The target is a helix-turn-helix domain-containing protein from Eubacteriaceae: MKDDRLYTIAEASEILGCSKNLIYDLINNGLIRGLKLGRLKIRKATLEEFMEKYDGQDLSDFENIRPYTPDQEAAS

The starting design is a minibinder of 86 residues: DEEDDDEMLFKSKVRNIATKIVKRVVREIRREKGRDFLTSADIDELIREARRLFAEQHPKLSNNPEGLRIFERSLARLVKRIKAAQ

Modelled complex:
């Protein structure tokens, strides 16, 4: 069993390939659960659950999360 | 040296407030006008009403220069996106 660990916001942004601002937005909107241990952290398992849950989805509007399907874009 | 998490969360909070205010005011204008398209006059009304609601509902943030700055930048970005989408 691999040990769980905590990521900093900077580490999480690198893993997701996004800005740190987006990580803070994801936390504030409840899409990723943060953990305050001195500085704000994200559990490895939490980040993995986020990636699994939202795989294949368009997160550009946090109140209207929808599947992103390239084939459906062509069928406008 | 990590950025101050509290400041980054503060900025995120103000951005989220601006988004929610703009979405609600747009919905209200569309309902009142009976159409989805927002004219230039409707955009002016949107900006005016969003500023009023921010000051009314979040007076501490509205009176904080950094809070106001972030709100105004967020409002401008949201308006630009609305214009581009229609």
């Amino acid at each position: 069993m691999k040990d769980d660990r905590l990521y900093t916001i900077a580490e999480a942004s690198e893993i997701l390939g996004c800005s740190k601002n987006l990580i803070y937005d994801l936390i504030n909107n409840g899409l990723i659960r943060g953990l305050k241990l001195g500085r704000l952290k994200i559990r490895k398992a939490t980040l993995e659950e986020f990636m699994e849950k939202y795989d294949g989805q368009d997160l550009s509007d946090f109140e209207n999360i929808r599947p992103y399907t390239p084939d459906q874009e062509a069928a406008s | 040296d990590e950025e101050d998490d509290d400041e980054m969360l503060f900025k995120s909070k103000v951005r989220n407030i601006a988004t929610k205010i703009v979405k609600r005011v747009v919905r209200e204008i569309r309902r009142e006008k009976g159409r989805d398209f927002l004219t230039s006059a409707d955009i002016d009304e949107l900006i005016r009403e969003a500023r009023r609601l921010f000051a009314e509902q979040h007076p501490k943030l509205s009176n904080n220069p950094e809070g106001l700055r972030i709100f105004e930048r967020s409002l401008a970005r949201l308006v630009k996106r609305i214009k581009a989408a229609q």

The site on the target combines a helical stretch, carrying K20, N21, Y24, D25, N28 and N29, with loop residues around R39 and D61. The starting binder meets it mainly with its first helix. Binder D5, M8, L9 and S12 gather around target Y24, binder R15 pairs with target D25, and binder K23 with target D61 and E63. All structures and binding effects here are computed, and none is measured. Changes always name binder residues, and each mutant is made from the working design, the best one up to that point.

Against the starting design, the K13Q and N16T mutant wins on predicted affinity. Both positions are in the first helix. N16 only grazes target N29, whereas T16 hydrogen bonds to both N28 and N29, and position 13 stays at the fringe of target N28. The threonine hydroxyl is the likelier source of the gain, though it is not tested alone. Binder R15 also gains a hydrogen bond to the target N21 backbone and the N-terminal loop engages target G38 and R39, while S12 loses its bond to target N28. This becomes the working design.

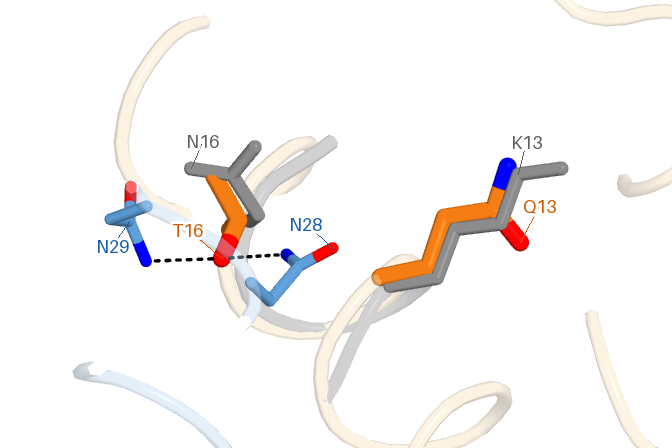
N16T and K13Q beside target N28 and N29, with old side chains in gray, new ones in orange and target residues in blue. The close-ups each come from a single predicted structure, whose polar contacts are dashed; a bond that most other predictions lack is treated as absent in the text.

With M8F and S12L in place, the binder is predicted to underperform the working design badly. M8 and S12 both rest against target Y24, and S12 also hydrogen bonds to D25. The mutant has no reliable placement on the target, so its contacts are unknown. Leucine cannot make the serine's bond, and both larger side chains may crowd the tyrosine.

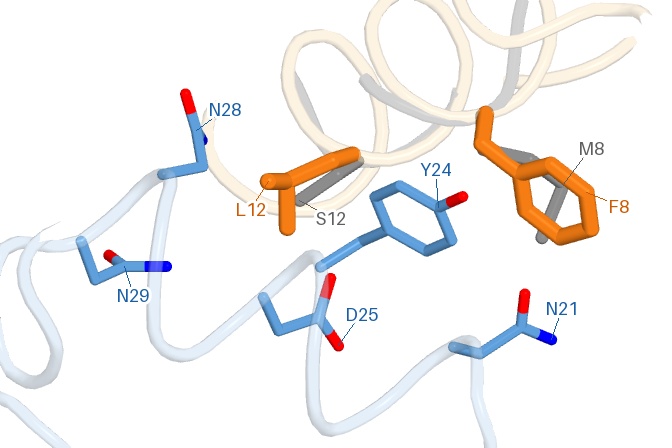
S12L and M8F laid onto the earlier design's pose, with target N21, Y24, D25, N28 and N29.

The E2R and K20F mutant's engagement with the target likely fades sharply. Position 2, in the N-terminal loop, lies against target G38 either way. In the first helix, binder K20 forms a salt bridge with target E63, which phenylalanine merely brushes. Losing that charge pair is a plausible cost, and the backbone bonds from binder D1 to target R39 and from binder R15 to target N21 go too.

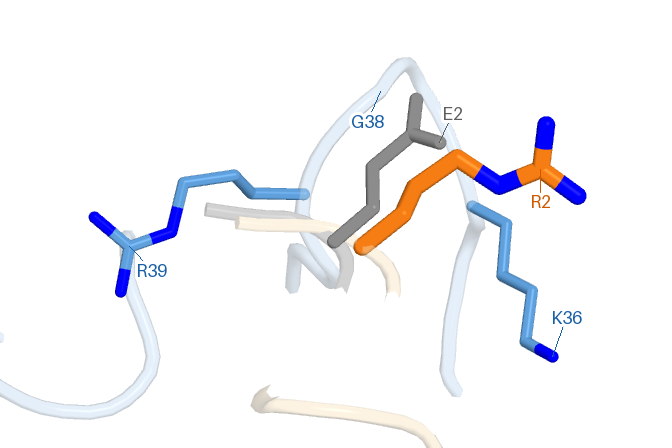
E2R with target K36, G38 and R39.

If we introduce E2H and T16E, the prediction is looser binding. H2 gives up the contact with target G38 and only skims R39. E16 keeps the hydrogen bond to target N28 but drops the one to N29, suggesting that the short threonine is better placed to reach both amides.

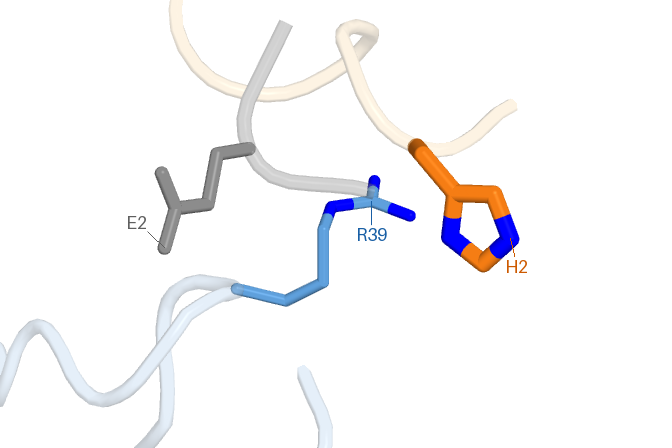
E2H near target R39, with the old binder laid onto the new pose.

Against the working design, the D1E and R15L mutant loses heavily on predicted affinity. R15 forms a salt bridge with target D25, lies along N21 and hydrogen bonds to its backbone. Leucine, with no charge or polar tip, holds none of these, which probably explains much of the loss. E1 also gives up a backbone bond to target R39, and binder T16 lets go of target N29.

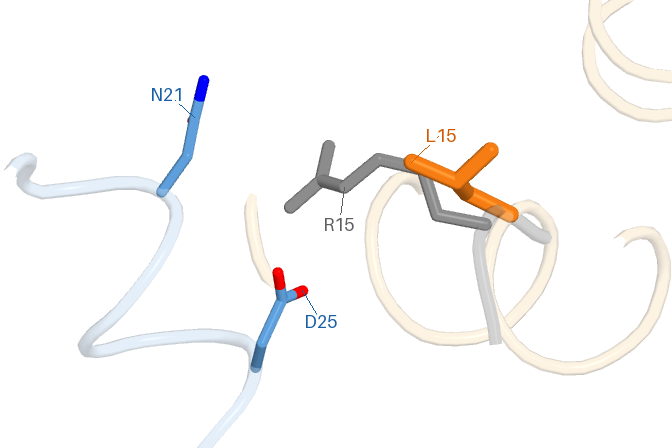
R15L with target N21 and D25.

With Q13K and K23N in place, the binder is predicted to outperform the working design. Position 13 returns to its original lysine and remains marginal to target N28. Further along the first helix, N23 replaces the lysine's salt bridges to target D61 and E63 with hydrogen bonds to the same pair. A compact amide may fit this acidic loop better than a long, flexible cation, although the two changes are not separated. Both are carried forward.

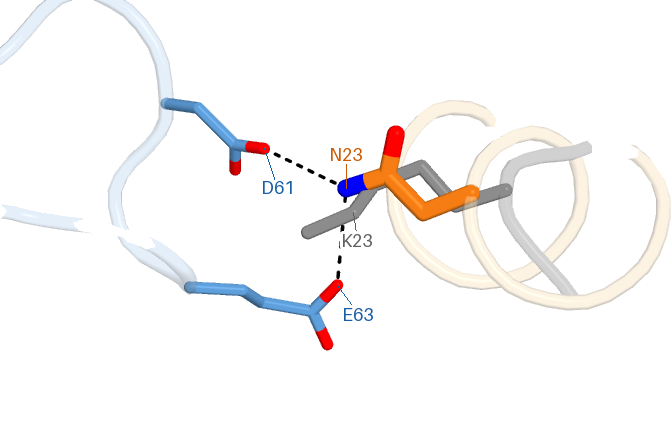
K23N with target D61 and E63.

The D1Y and N23R mutant's engagement with the target likely drops steeply. D1 lies against target R39, while Y1 finds no lasting partner. R23 forms a salt bridge with target D61 and a hydrogen bond to the S60 backbone, but abandons E63. The new charge pair apparently does not make up for the contacts lost at the two positions.

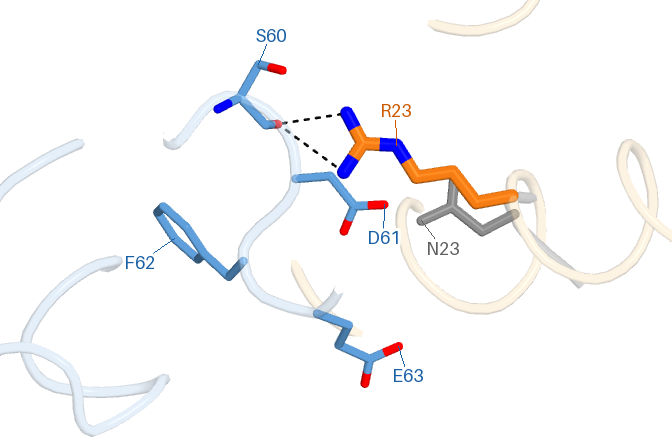
N23R with target S60, D61, F62 and E63.

If we introduce D5W and R15K, the prediction is much looser binding. D5, early in the first helix, nestles against target Y24 and L40, hydrogen bonding to the tyrosine and to the L40 backbone. The mutant cannot be placed with confidence. Tryptophan is probably too bulky for that niche, and lysine keeps the charge of R15 but lacks the branched tip that may let it serve target N21 and D25 together.

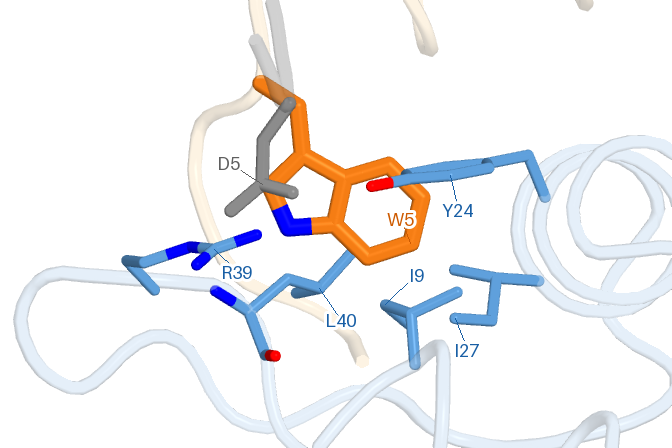
D5W laid onto the earlier design's pose, with target I9, Y24, I27, R39 and L40.

Against the working design, the D4S and I70V mutant wins on predicted affinity. D4, in the N-terminal loop, has no stable partner, and S4 only just reaches target R39. Position 70, in the fourth helix, makes no lasting target contact in either form. Their own contacts therefore do not explain the gain. However, binder E3 gains a backbone hydrogen bond to target R39 and D5 a salt bridge to target K36, so the loop may settle more favorably. This is the new working design.

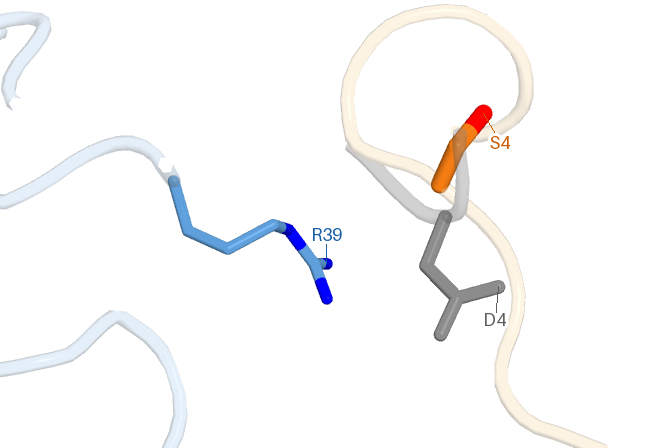
D4S with target R39.

With L9T and S12Y in place, the binder is predicted to fall far short of the working design. L9 leans on target Y24, and S12 now fits against Y24 and N28 while hydrogen bonding to D25 and N28. No dependable complex emerges for the mutant. Threonine offers the ring less hydrophobic surface, and tyrosine probably overfills the space that serine occupies.

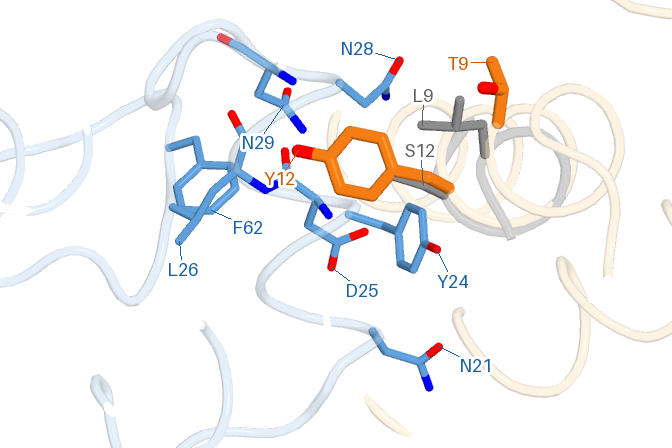
S12Y and L9T laid onto the earlier design's pose, with target N21, Y24, D25, L26, N28, N29 and F62.

The D5S and K20R mutant's engagement with the target likely weakens greatly. In the working design, D5 has salt bridges to target K36 and R39 on top of its bonds to Y24 and L40, and binder K20 pairs with target E63. The mutant's binding mode is unresolved. Arginine preserves the charge at position 20, so the stronger suspect is the lost carboxylate at position 5.

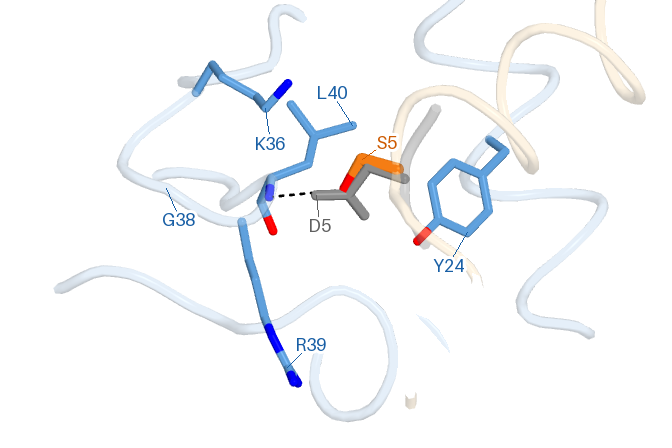
D5S with target Y24, K36, G38, R39 and L40.

If we introduce L9Y and S12G, the prediction is far looser binding. Both original residues touch target Y24, and the mutant finds no convincing position. Glycine removes the hydroxyl that bonds to target D25 and N28 and tends to destabilize helices, while tyrosine may be too large for the leucine's place. Shrinking position 12 offers no rescue in this pairing.

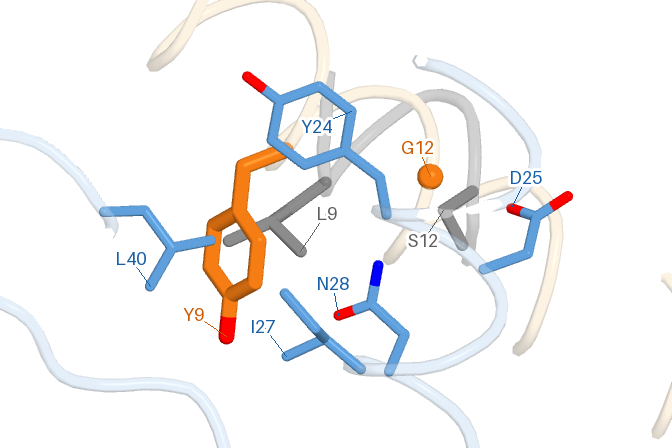
L9Y and S12G with target Y24, D25, I27, N28 and L40.

Against the working design, the S4Y and S12R mutant loses by a wide margin on predicted affinity. Y4 makes fuller contact with target R39, and R12 reaches N21 and forms a salt bridge with D25, giving up the serine's contacts with Y24 and N28. The binder shifts, gaining some contacts but losing the links from E3, D5 and R15 to target R39, K36 and the N21 backbone, respectively. The long arginine plausibly intrudes on the partners of R15.

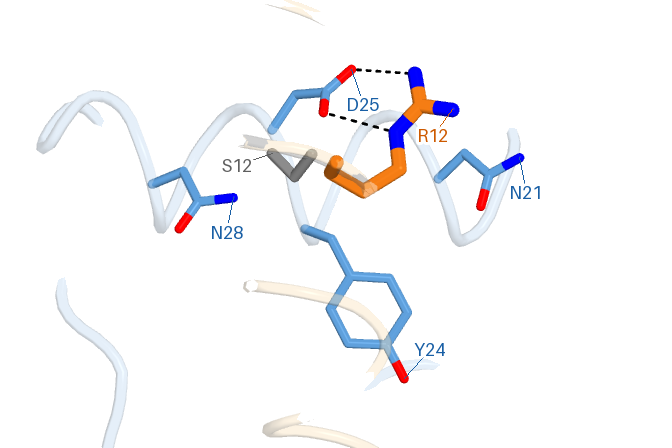
S12R with target N21, Y24, D25 and N28.

With N23Y and E49R in place, the binder is predicted to underperform the working design. Y23 only grazes target D61, where the asparagine hydrogen bonds to both D61 and E63. Binder K20 draws closer against target E63, apparently without compensating. Position 49, in the second helix, has no steady partner on the target before or after, so the lost bonds are the likelier cause.

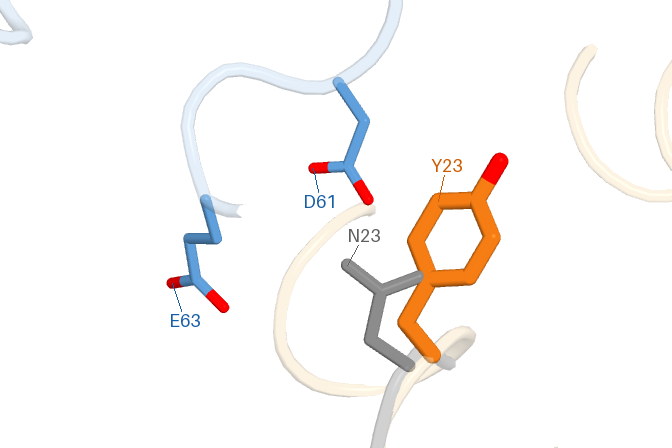
N23Y with target D61 and E63.

The R15E and T16Y mutant's engagement with the target likely falls off sharply. E15 loses the salt bridge to target D25, which it would be expected to repel, and keeps only a faint contact with N21. Y16 lies against target N29 and F62 but makes neither of the threonine's hydrogen bonds. The binder moves, and although D6 picks up target K36, D5 loses both that salt bridge and its close fit against target Y24.

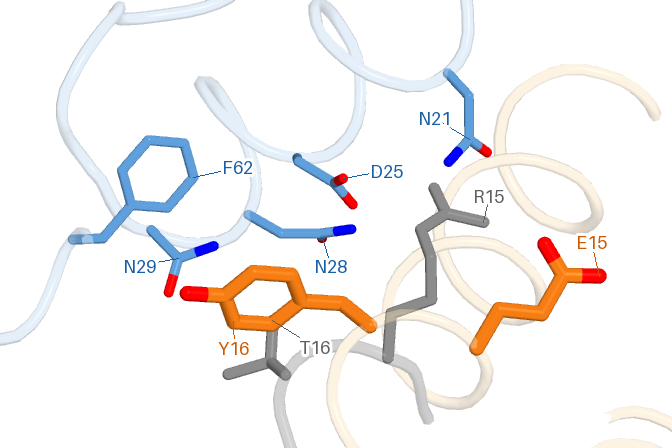
T16Y and R15E with target N21, D25, N28, N29 and F62.

If we introduce M8F and R15L, the prediction is much weaker binding. The flexible methionine against target Y24 becomes a rigid ring, the polar links to N21 and D25 are removed, and the complex cannot be modelled reliably. Each change has already appeared in another poor mutant, so this pair cannot show whether phenylalanine alone is tolerated.

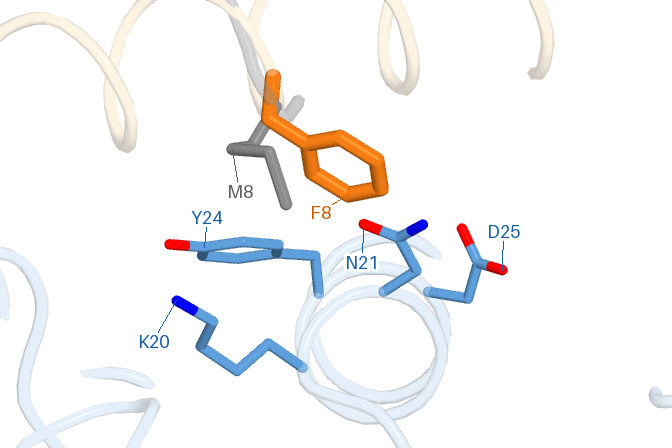
M8F with target K20, N21, Y24 and D25.

Against the working design, the R15Q and R81L mutant loses heavily on predicted affinity. R81, in the fourth helix, has only a glancing contact with target S60, so the arginine that holds N21 and D25 is probably the greater loss. The mutant has no trustworthy placement. Glutamine can donate hydrogen bonds, but it is shorter and uncharged.

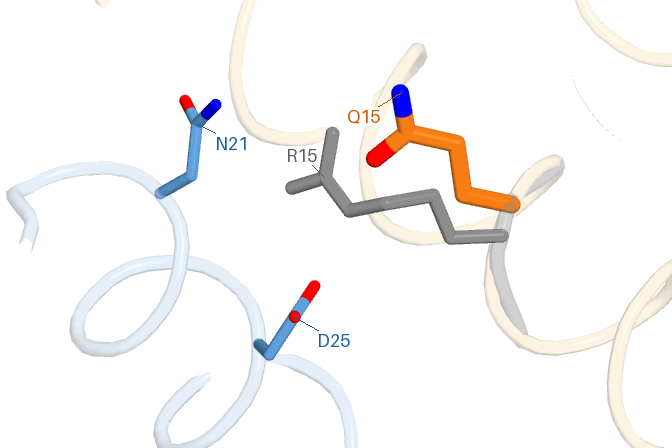
R15Q with target N21 and D25.

With L9P and R15M in place, the binder is predicted to do far worse than the working design. Its position on the target becomes uncertain. Proline replaces the leucine against target Y24 and is likely to distort the first helix. Methionine has some of arginine's reach but cannot form the salt bridge to target D25.

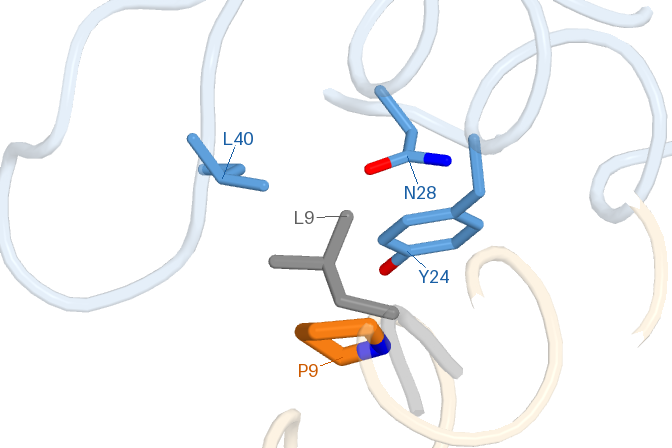
L9P laid onto the earlier design's pose, with target Y24, N28 and L40.

The D5E and R15I mutant's engagement with the target likely fades severely. Again no credible arrangement appears. Glutamate keeps the charge, but its extra carbon may misalign the bonds to target Y24, K36, R39 and L40. Isoleucine offers target N21 and D25 nothing polar and could account for the loss by itself.

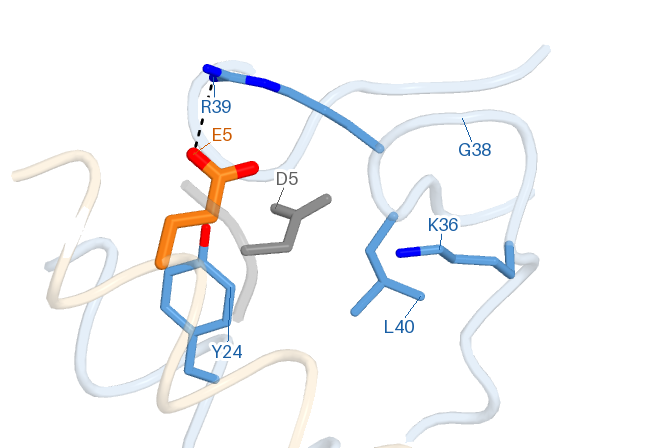
D5E with target Y24, K36, G38, R39 and L40.

The best design overall comes from the D4S and I70V mutant and differs from the start by D4S, N16T, K23N and I70V. It is predicted to bind far better than the starting design, with a confidently modelled interface: DEESDDEMLFKSKVRTIATKIVNRVVREIRREKGRDFLTSADIDELIREARRLFAEQHPKLSNNPEGLRVFERSLARLVKRIKAAQ

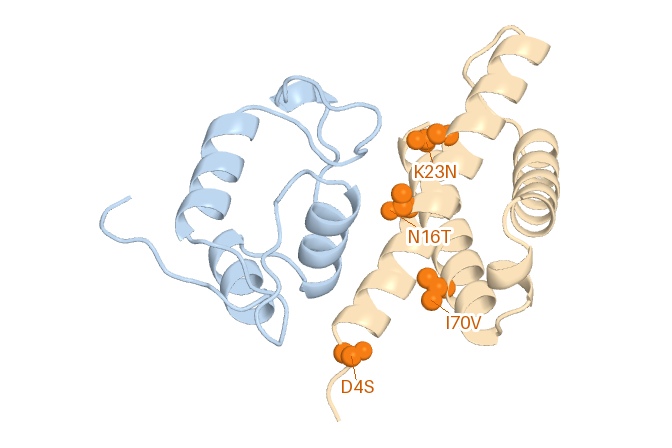
The whole final complex, with the target in pale blue, the binder in pale orange and side chains that differ from the start as orange spheres.

For this target, the predictions favor one helical face with closely sized, mostly polar side chains. Because changes come in pairs, each preference is an inference. Binder position 5 suits aspartate, which joins target Y24, K36, R39 and L40. M8 and L9 provide hydrophobic cover for target Y24, and position 12 suits a small hydroxyl between target D25 and N28. Position 15 calls for arginine against target N21 and D25, as every mutant that replaces it is predicted to be far worse. Threonine at 16 bridges target N28 and N29, while lysine at 20 reaches target E63 and asparagine at 23 bonds to both D61 and E63. In the N-terminal loop, the E3 backbone holds target R39.

The predictions discourage aromatic replacements along this face, proline or glycine within the helix, and trading a residue that bonds to two target partners for a longer one, even if it adds a salt bridge.